Mutating a nanobody against a Shimia STAS domain-containing protein

The starting design is a nanobody that sits against a helix and neighbouring loops of its target, a STAS domain-containing protein from Shimia. Nothing here is measured: all structures and binding effects are predicted.

Target sequence: MNTENTSPQPDCIALPQQLDFAHCSELRLAIEASRGQPLALDAHHVEFLGGAGAELLLATRAEWDARGLAFELKQPSDEFLKGMERLGLPHDCLVERGNA

Starting nanobody: QVQLQESGGGLVQAGGSLRLSCAASGNLFNVVVMGWYRQAPGKERELVAGIRSGGGTNYADSVKGRFTISRDNAKNTVYLQMNSLKPEDTAVYYCAVALIRRDRGVRLVAYWGQGTQVTVSS

Predicted structure:
């Protein structure tokens, strides 16, 4: 049986719709404050993935992996996946196998 | 809108302690994290300590074991207990909150306090 928090706020951090140079500052703050903890990011609202956003997410994945902490990117939108392809990035750089 | 009010800064001798408080008011739905940042003269602002809505904490390496972040959800207040203070802890300390807004698409939004000076004399 799941013990759910009754708060409307999930533990997962929702990624903003625009993941480009202009829109990553607040995401960086939330990631910084989450160091040392498992991290789940929800990508289902992403409408654009730019190079700055991808770089931030890849650096974050690498840091979490190096610390042995869980990193998960959930529910990538079609636009997120298209953004990864446009940037020449294999989906498994960020997305769990079997769900990509 | 969210407003943050810091208190508890001041002048203290090395080895001493201070407790900072940050009282938050306004639309506090969907808070992801609250935290303390600091900026010393000529340096960039850096994270000191953060606390996720679920209670997990993170600390800068330079303050681990000396500083403790905590939260009183009933008062919407976050605290920073600073022990064993050193001159290099001298800075303006800022409270920040990051939260999710959904009214014009999904966005992360941050609010900052005005800052409180902490000065540690040798």
């Amino acid at each position: 049986m799941n013990t759910e928090n009754t708060s409307p706020q999930p533990d997962c951090i929702a990624l903003p719709q625009q993941l480009d140079f202009a829109h990553c500052s607040e995401l960086r703050l939330a990631i910084e404050a989450s160091r040392g903890q498992p991290l789940a990011l929800d990508a289902h609202h992403v409408e654009f993935l730019g190079g700055a956003g991808a770089e931030l997410l890849l650096a974050t994945r690498a840091e979490w992996d190096a610390r042995g902490l869980a990193f998960e990117l959930k529910q990538p939108s079609d636009e997120f996946l298209k953004g990864m392809e446009r940037l020449g990035l294999p989906h498994d750089c960020l997305v769990e196998r079997g769900n990509a | 809108q969210v407003q943050l009010q810091e208190s508890g800064g001041g002048l203290v001798q090395a080895g001493g302690s201070l407790r900072l408080s940050c009282a938050a008011s306004g639309n506090l739905f969907n808070v992801v994290v609250m935290g303390w940042y600091r900026q010393a003269p000529g340096k960039e602002r850096e994270l000191v300590a953060g606390i996720r809505s679920g209670g997990g904490t993170n600390y800068a390496d330079s303050v681990k074991g000396r500083f403790t972040i905590s939260r009183d959800n009933a008062k919407n207040t976050v605290y920073l207990q600073m022990n064993s203070l050193k001159p290099e802890d001298t800075a303006v300390y800022y409270c920040a909150v990051a939260l999710i807004r959904r009214d014009r698409g999904v966005r992360l939004v941050a609010y900052w306090g005005q800052g409180t000076q902490v000065t540690v004399s040798s």

Numbering runs sequentially along each chain, without an antibody scheme. The nanobody's framework meets the helix, with Y37 and W112 against target L29, and L47 against target E32 and A33. In CDR1, V32 touches target I13 and V33 rests on target A30 and A33. In CDR2, R52 and N58 hydrogen bond to the target backbone at D11 and E32, respectively. CDR3 places I100 on target A14, V106 alongside target Q17, and L108 over target E26 and L27. Each round is compared with the baseline, meaning the best design so far.

Round 1 is V33A in CDR1, and its affinity is estimated to be far lower than the baseline's. The valine lies against A30 and A33 of the target helix, and with alanine the nanobody has no reliably predicted placement. Those target side chains are tiny, so the binder probably has to supply the bulk that closes the gap.

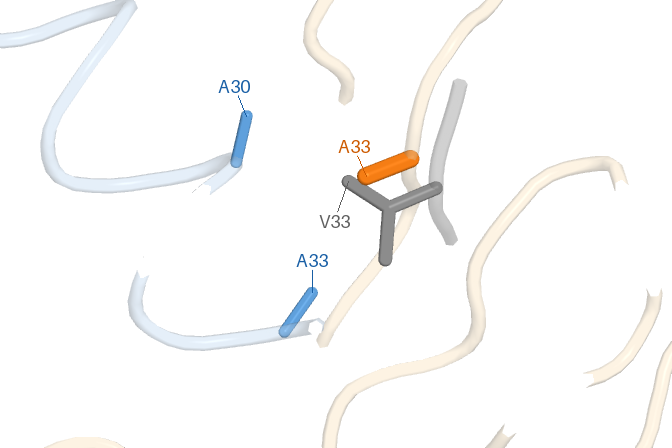
Binder V33A beside target A30 and A33, with the old side chain gray, the new one orange and target residues blue. The close-ups each come from a single predicted structure, whose polar contacts are dashed; the text goes by what most predictions agree on, which may be fewer bonds.

Round 2 is A110L in CDR3, and the predicted outcome for target engagement is a loss. The alanine only grazes target E26 and L29, and leucine leaves the binding arrangement uncertain. There may be too little room here for a large branched side chain.

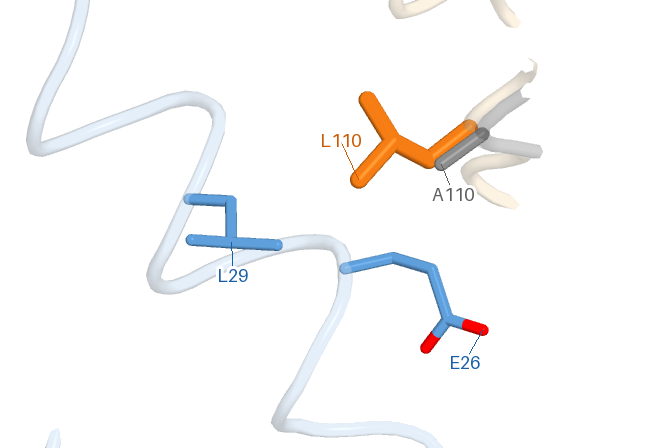
Binder A110L with target E26 and L29.

Round 3 brings M34T in CDR1, and binding is expected to increase relative to the baseline. Neither methionine nor threonine keeps a consistent contact with the target, so the contacts don't explain the gain. An indirect effect on neighbouring binder V33 is possible. M34T is carried forward.

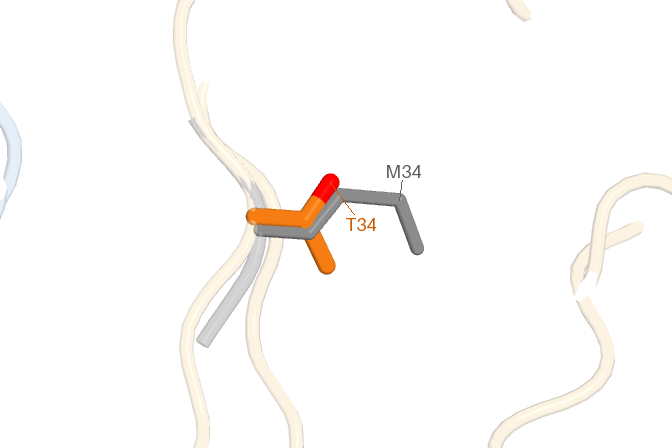
Binder M34T, with no target residue near enough to draw.

In round 4, should the binder carry R52Y in CDR2, its predicted affinity falls sharply. In the baseline, the arginine forms a salt bridge with target D11, hydrogen bonds to the backbone of target D11 and P38, and leans on target S34. The tyrosine variant cannot be placed with confidence. A neutral, rigid ring presumably cannot replace a flexible, positive side chain that donates hydrogen bonds in several directions.

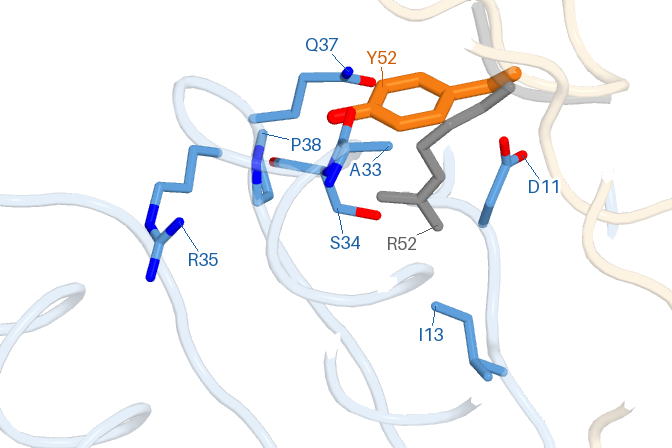
Binder R52Y overlaid on the baseline pose, with target D11, S34, P38 and nearby residues.

Round 5 sets V106A in CDR3 against the baseline: the variant is modelled to bind much more weakly. The valine's backbone hydrogen bonds with target Q17, and the residue nestles against target Q17 and H45. Alanine has the same backbone groups, yet gives no dependable binding mode. The branched side chain may both provide packing and favor the extended shape those bonds need.

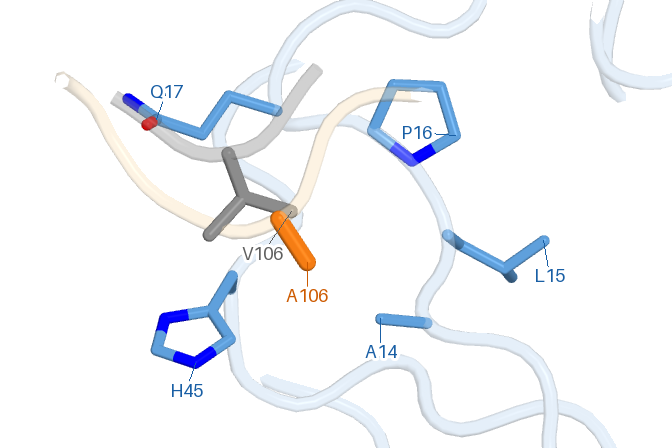
Binder V106A overlaid on the baseline pose, with target A14 through Q17 and H45.

Round 6 is R102L in CDR3, with affinity estimated to be far below the baseline's. The arginine only brushes target H45, while leucine makes no lasting contact and binder L108 gains one with target P16. These small changes don't account for so large a drop.

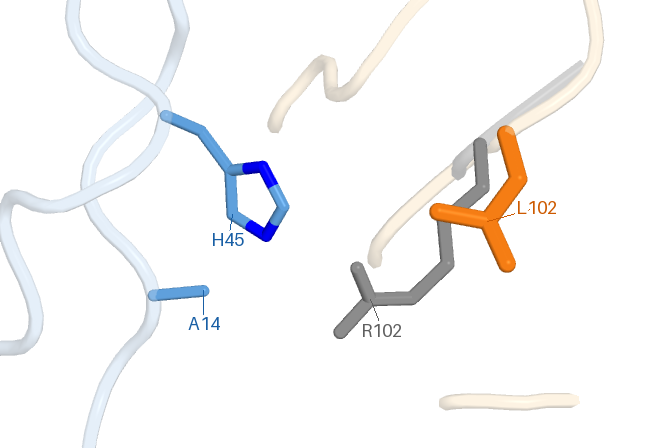
Binder R102L with target A14 and H45.

Round 7 combines G56H and T57L in CDR2, and the computed outcome is an improvement. Both original residues just skim target Q37. The histidine lies against Q37 and hydrogen bonds to it and to the backbone of target R35, while the leucine has no stable contact. Binder R52 gains packing with target I13 and A33 but loses its bond to target P38, and binder I100 comes off target A14. A polar ring suits this polar loop, but neither mutation is tested alone, so the credit stays with the pair. Both join the baseline.

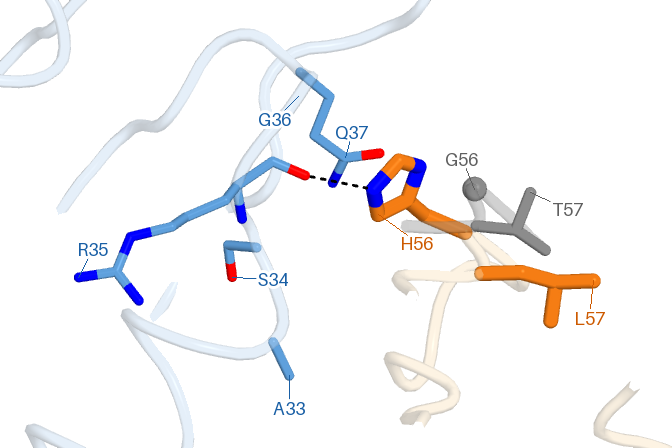
Binder G56H and T57L with target A33 through Q37.

Round 8 introduces A98V in CDR3, and binding is expected to strengthen. Alanine makes no consistent contact, whereas valine reaches target L29, and binder L47 picks up contact with target A33. The added methyl groups plausibly fill space beside the hydrophobic target leucine. A98V is kept.

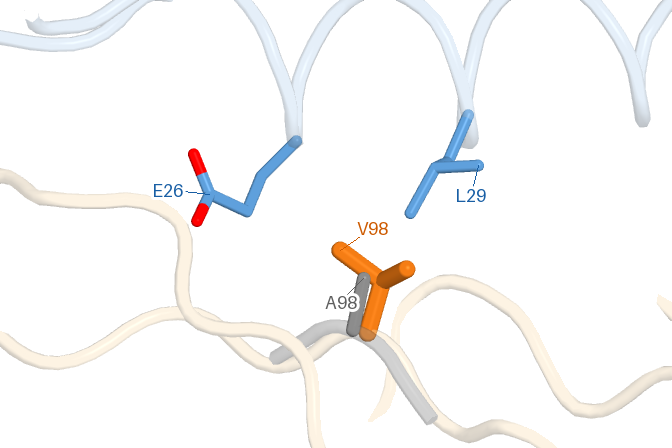
Binder A98V with target E26 and L29.

In round 9, with G105S in CDR3, predicted affinity holds about steady. Serine, like glycine, makes only glancing contact with target Q17, so its hydroxyl seems to find no useful partner. The baseline keeps glycine.

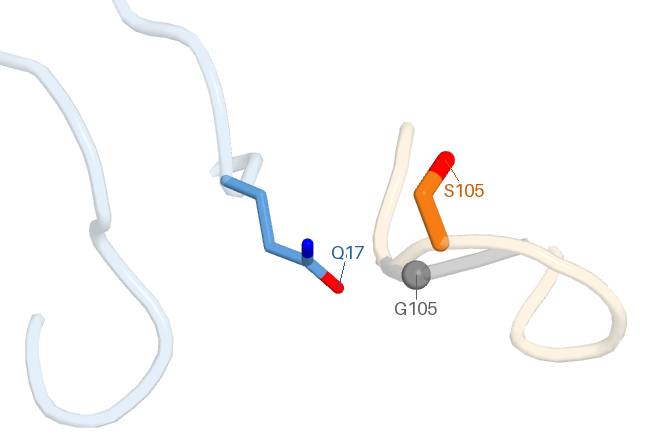
Binder G105S with target Q17.

Round 10 compares G105D with the baseline: the two are modelled to bind about equally. Aspartate sits more fully against target Q17 than glycine does, but the cost of partly shielding its charge from water may offset that contact. Glycine stays.

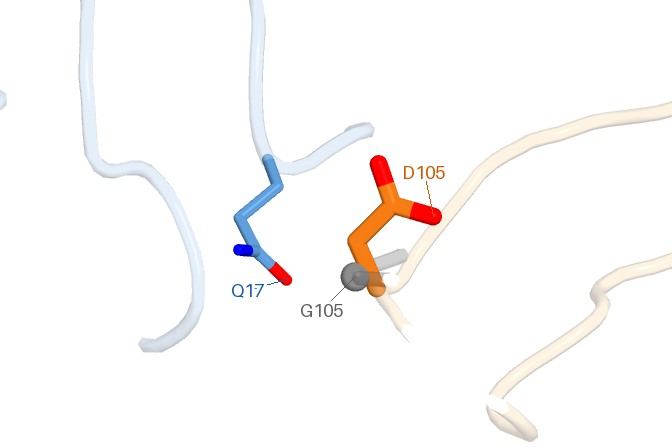
Binder G105D with target Q17.

Round 11 is R104D in CDR3, and its affinity is estimated to be close to the baseline's. Neither residue engages the target consistently, which probably explains why even a charge reversal matters so little. The mutation is not kept.

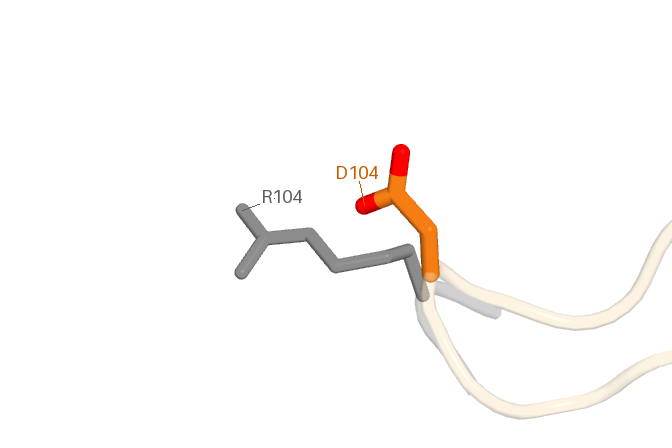
Binder R104D, with no target residue near enough to draw.

Round 12 is V98M, and the predicted outcome is a large loss. Methionine retains the valine's contact with target L29 and extends to target A30. Binder Y37 also gains a hydrogen bond to the backbone of target L29, and the backbone of binder L47 gains one to target E32, so the contacts alone don't explain the loss. With valine ahead of both alanine and methionine, the likely reading is a limited space that suits a compact side chain.

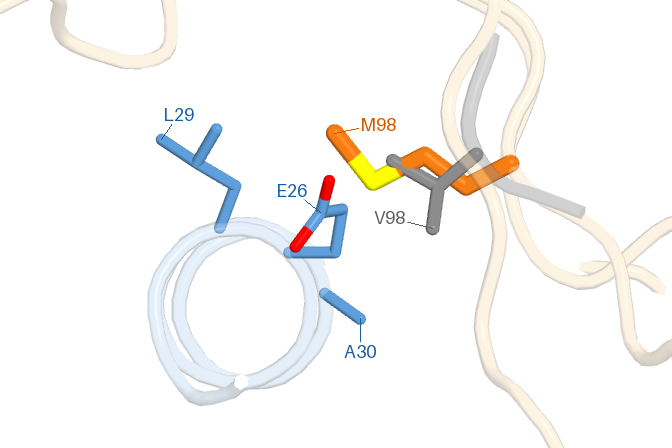
Binder V98M with target E26, L29 and A30.

Round 13 brings R102T, and binding is expected to stay about level. The faint touch on target H45 disappears, and binder R52 loses its packing against target D11. Since threonine is tolerated, the earlier drop with leucine is hard to blame on losing the arginine. It may reflect leucine's own effect on the loop, although the baselines differ. Arginine remains.

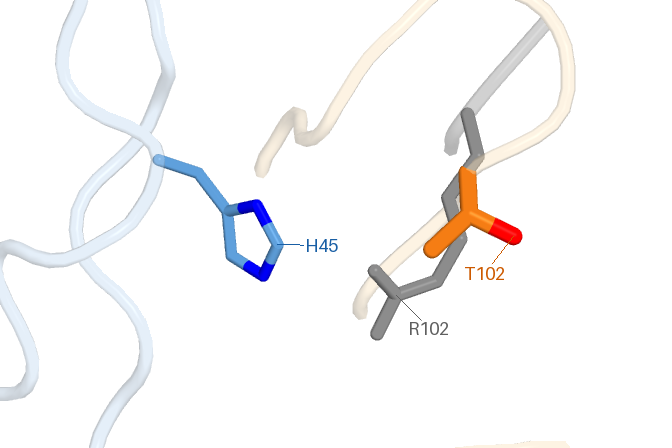
Binder R102T with target H45.

In round 14, should the binder carry F29S in CDR1, its computed affinity is essentially unchanged. Neither phenylalanine nor serine stays in contact with the target, suggesting that the ring contributes little to the interface. The baseline stands.

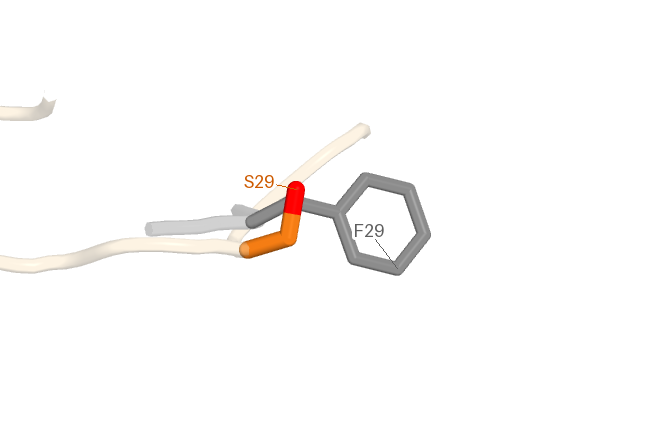
Binder F29S, with no target residue near enough to draw.

Round 15 weighs L108A in CDR3 against the baseline: the variant is predicted to bind far more weakly. Leucine spans target E26 and L27, but alanine reaches only E26. The nanobody shifts, and its R52 loses packing with target D11 and A33. The leucine appears to be a hydrophobic anchor that also helps position CDR2.

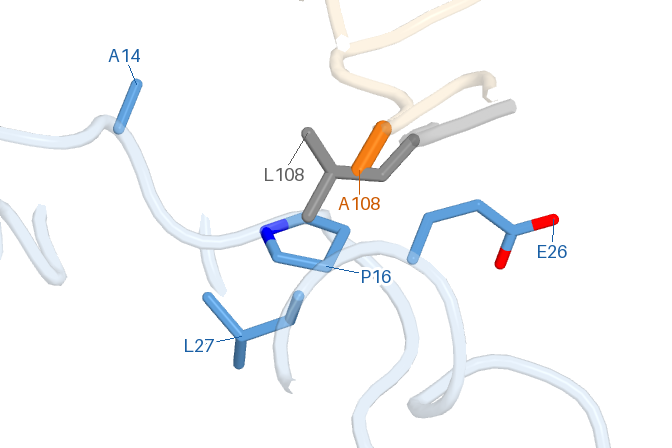
Binder L108A with target A14, P16, E26 and L27.

Round 16 pairs H56K in CDR2 with G105N in CDR3, and affinity is estimated to be lower than the baseline's. The histidine by now only rests against target Q37, as does the lysine. Asparagine makes fuller contact with target Q17 than glycine, and binder Y37 gains a hydrogen bond to the backbone of target L29. The contacts offer no clear cause. Tolerance of serine and aspartate at binder position 105 casts suspicion on the lysine, but neither mutation is isolated. Both are dropped.

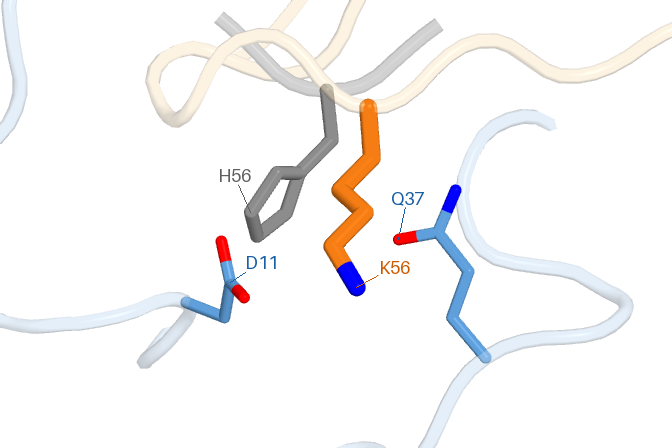
Binder H56K with target D11 and Q37.

The best design overall comes from round 8 and carries M34T, G56H, T57L and A98V. It is predicted to bind far better than the start, with a confidently modelled interface.

Final nanobody: QVQLQESGGGLVQAGGSLRLSCAASGNLFNVVVTGWYRQAPGKERELVAGIRSGGHLNYADSVKGRFTISRDNAKNTVYLQMNSLKPEDTAVYYCAVVLIRRDRGVRLVAYWGQGTQVTVSS

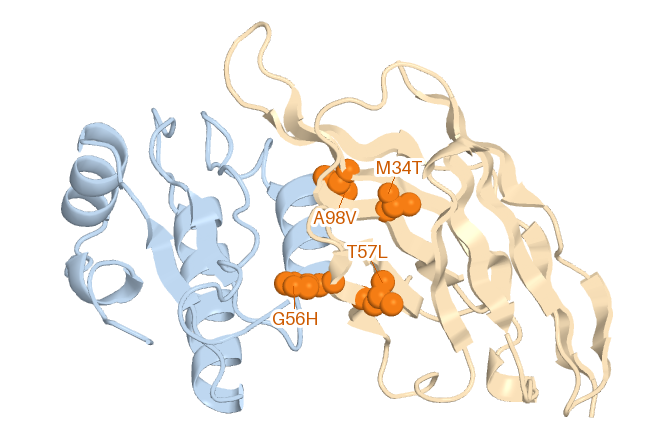
The final complex, with the target pale blue, the binder pale orange and side chains that differ from the start as orange spheres.

For this target, the predictions favor well-fitted hydrophobic side chains along the helix: binder V33 over target A30 and A33, binder L108 over target E26 and L27, and a compact V98 joining binder Y37 and W112 around target L29. At the loops, they favor arginine at binder position 52 for target D11, and valine at binder position 106, bonding through its backbone to target Q17. They also support keeping binder T34 and the H56 and L57 pair, though the reasons are less certain.

The same predictions argue against trimming binder V33, V106 or L108 to alanine, and against tyrosine at binder position 52, methionine at 98, or leucine at 102 or 110. The single mutations tried at binder positions 29, 104 and 105 make little difference, and extra contact alone is no guarantee of better predicted binding.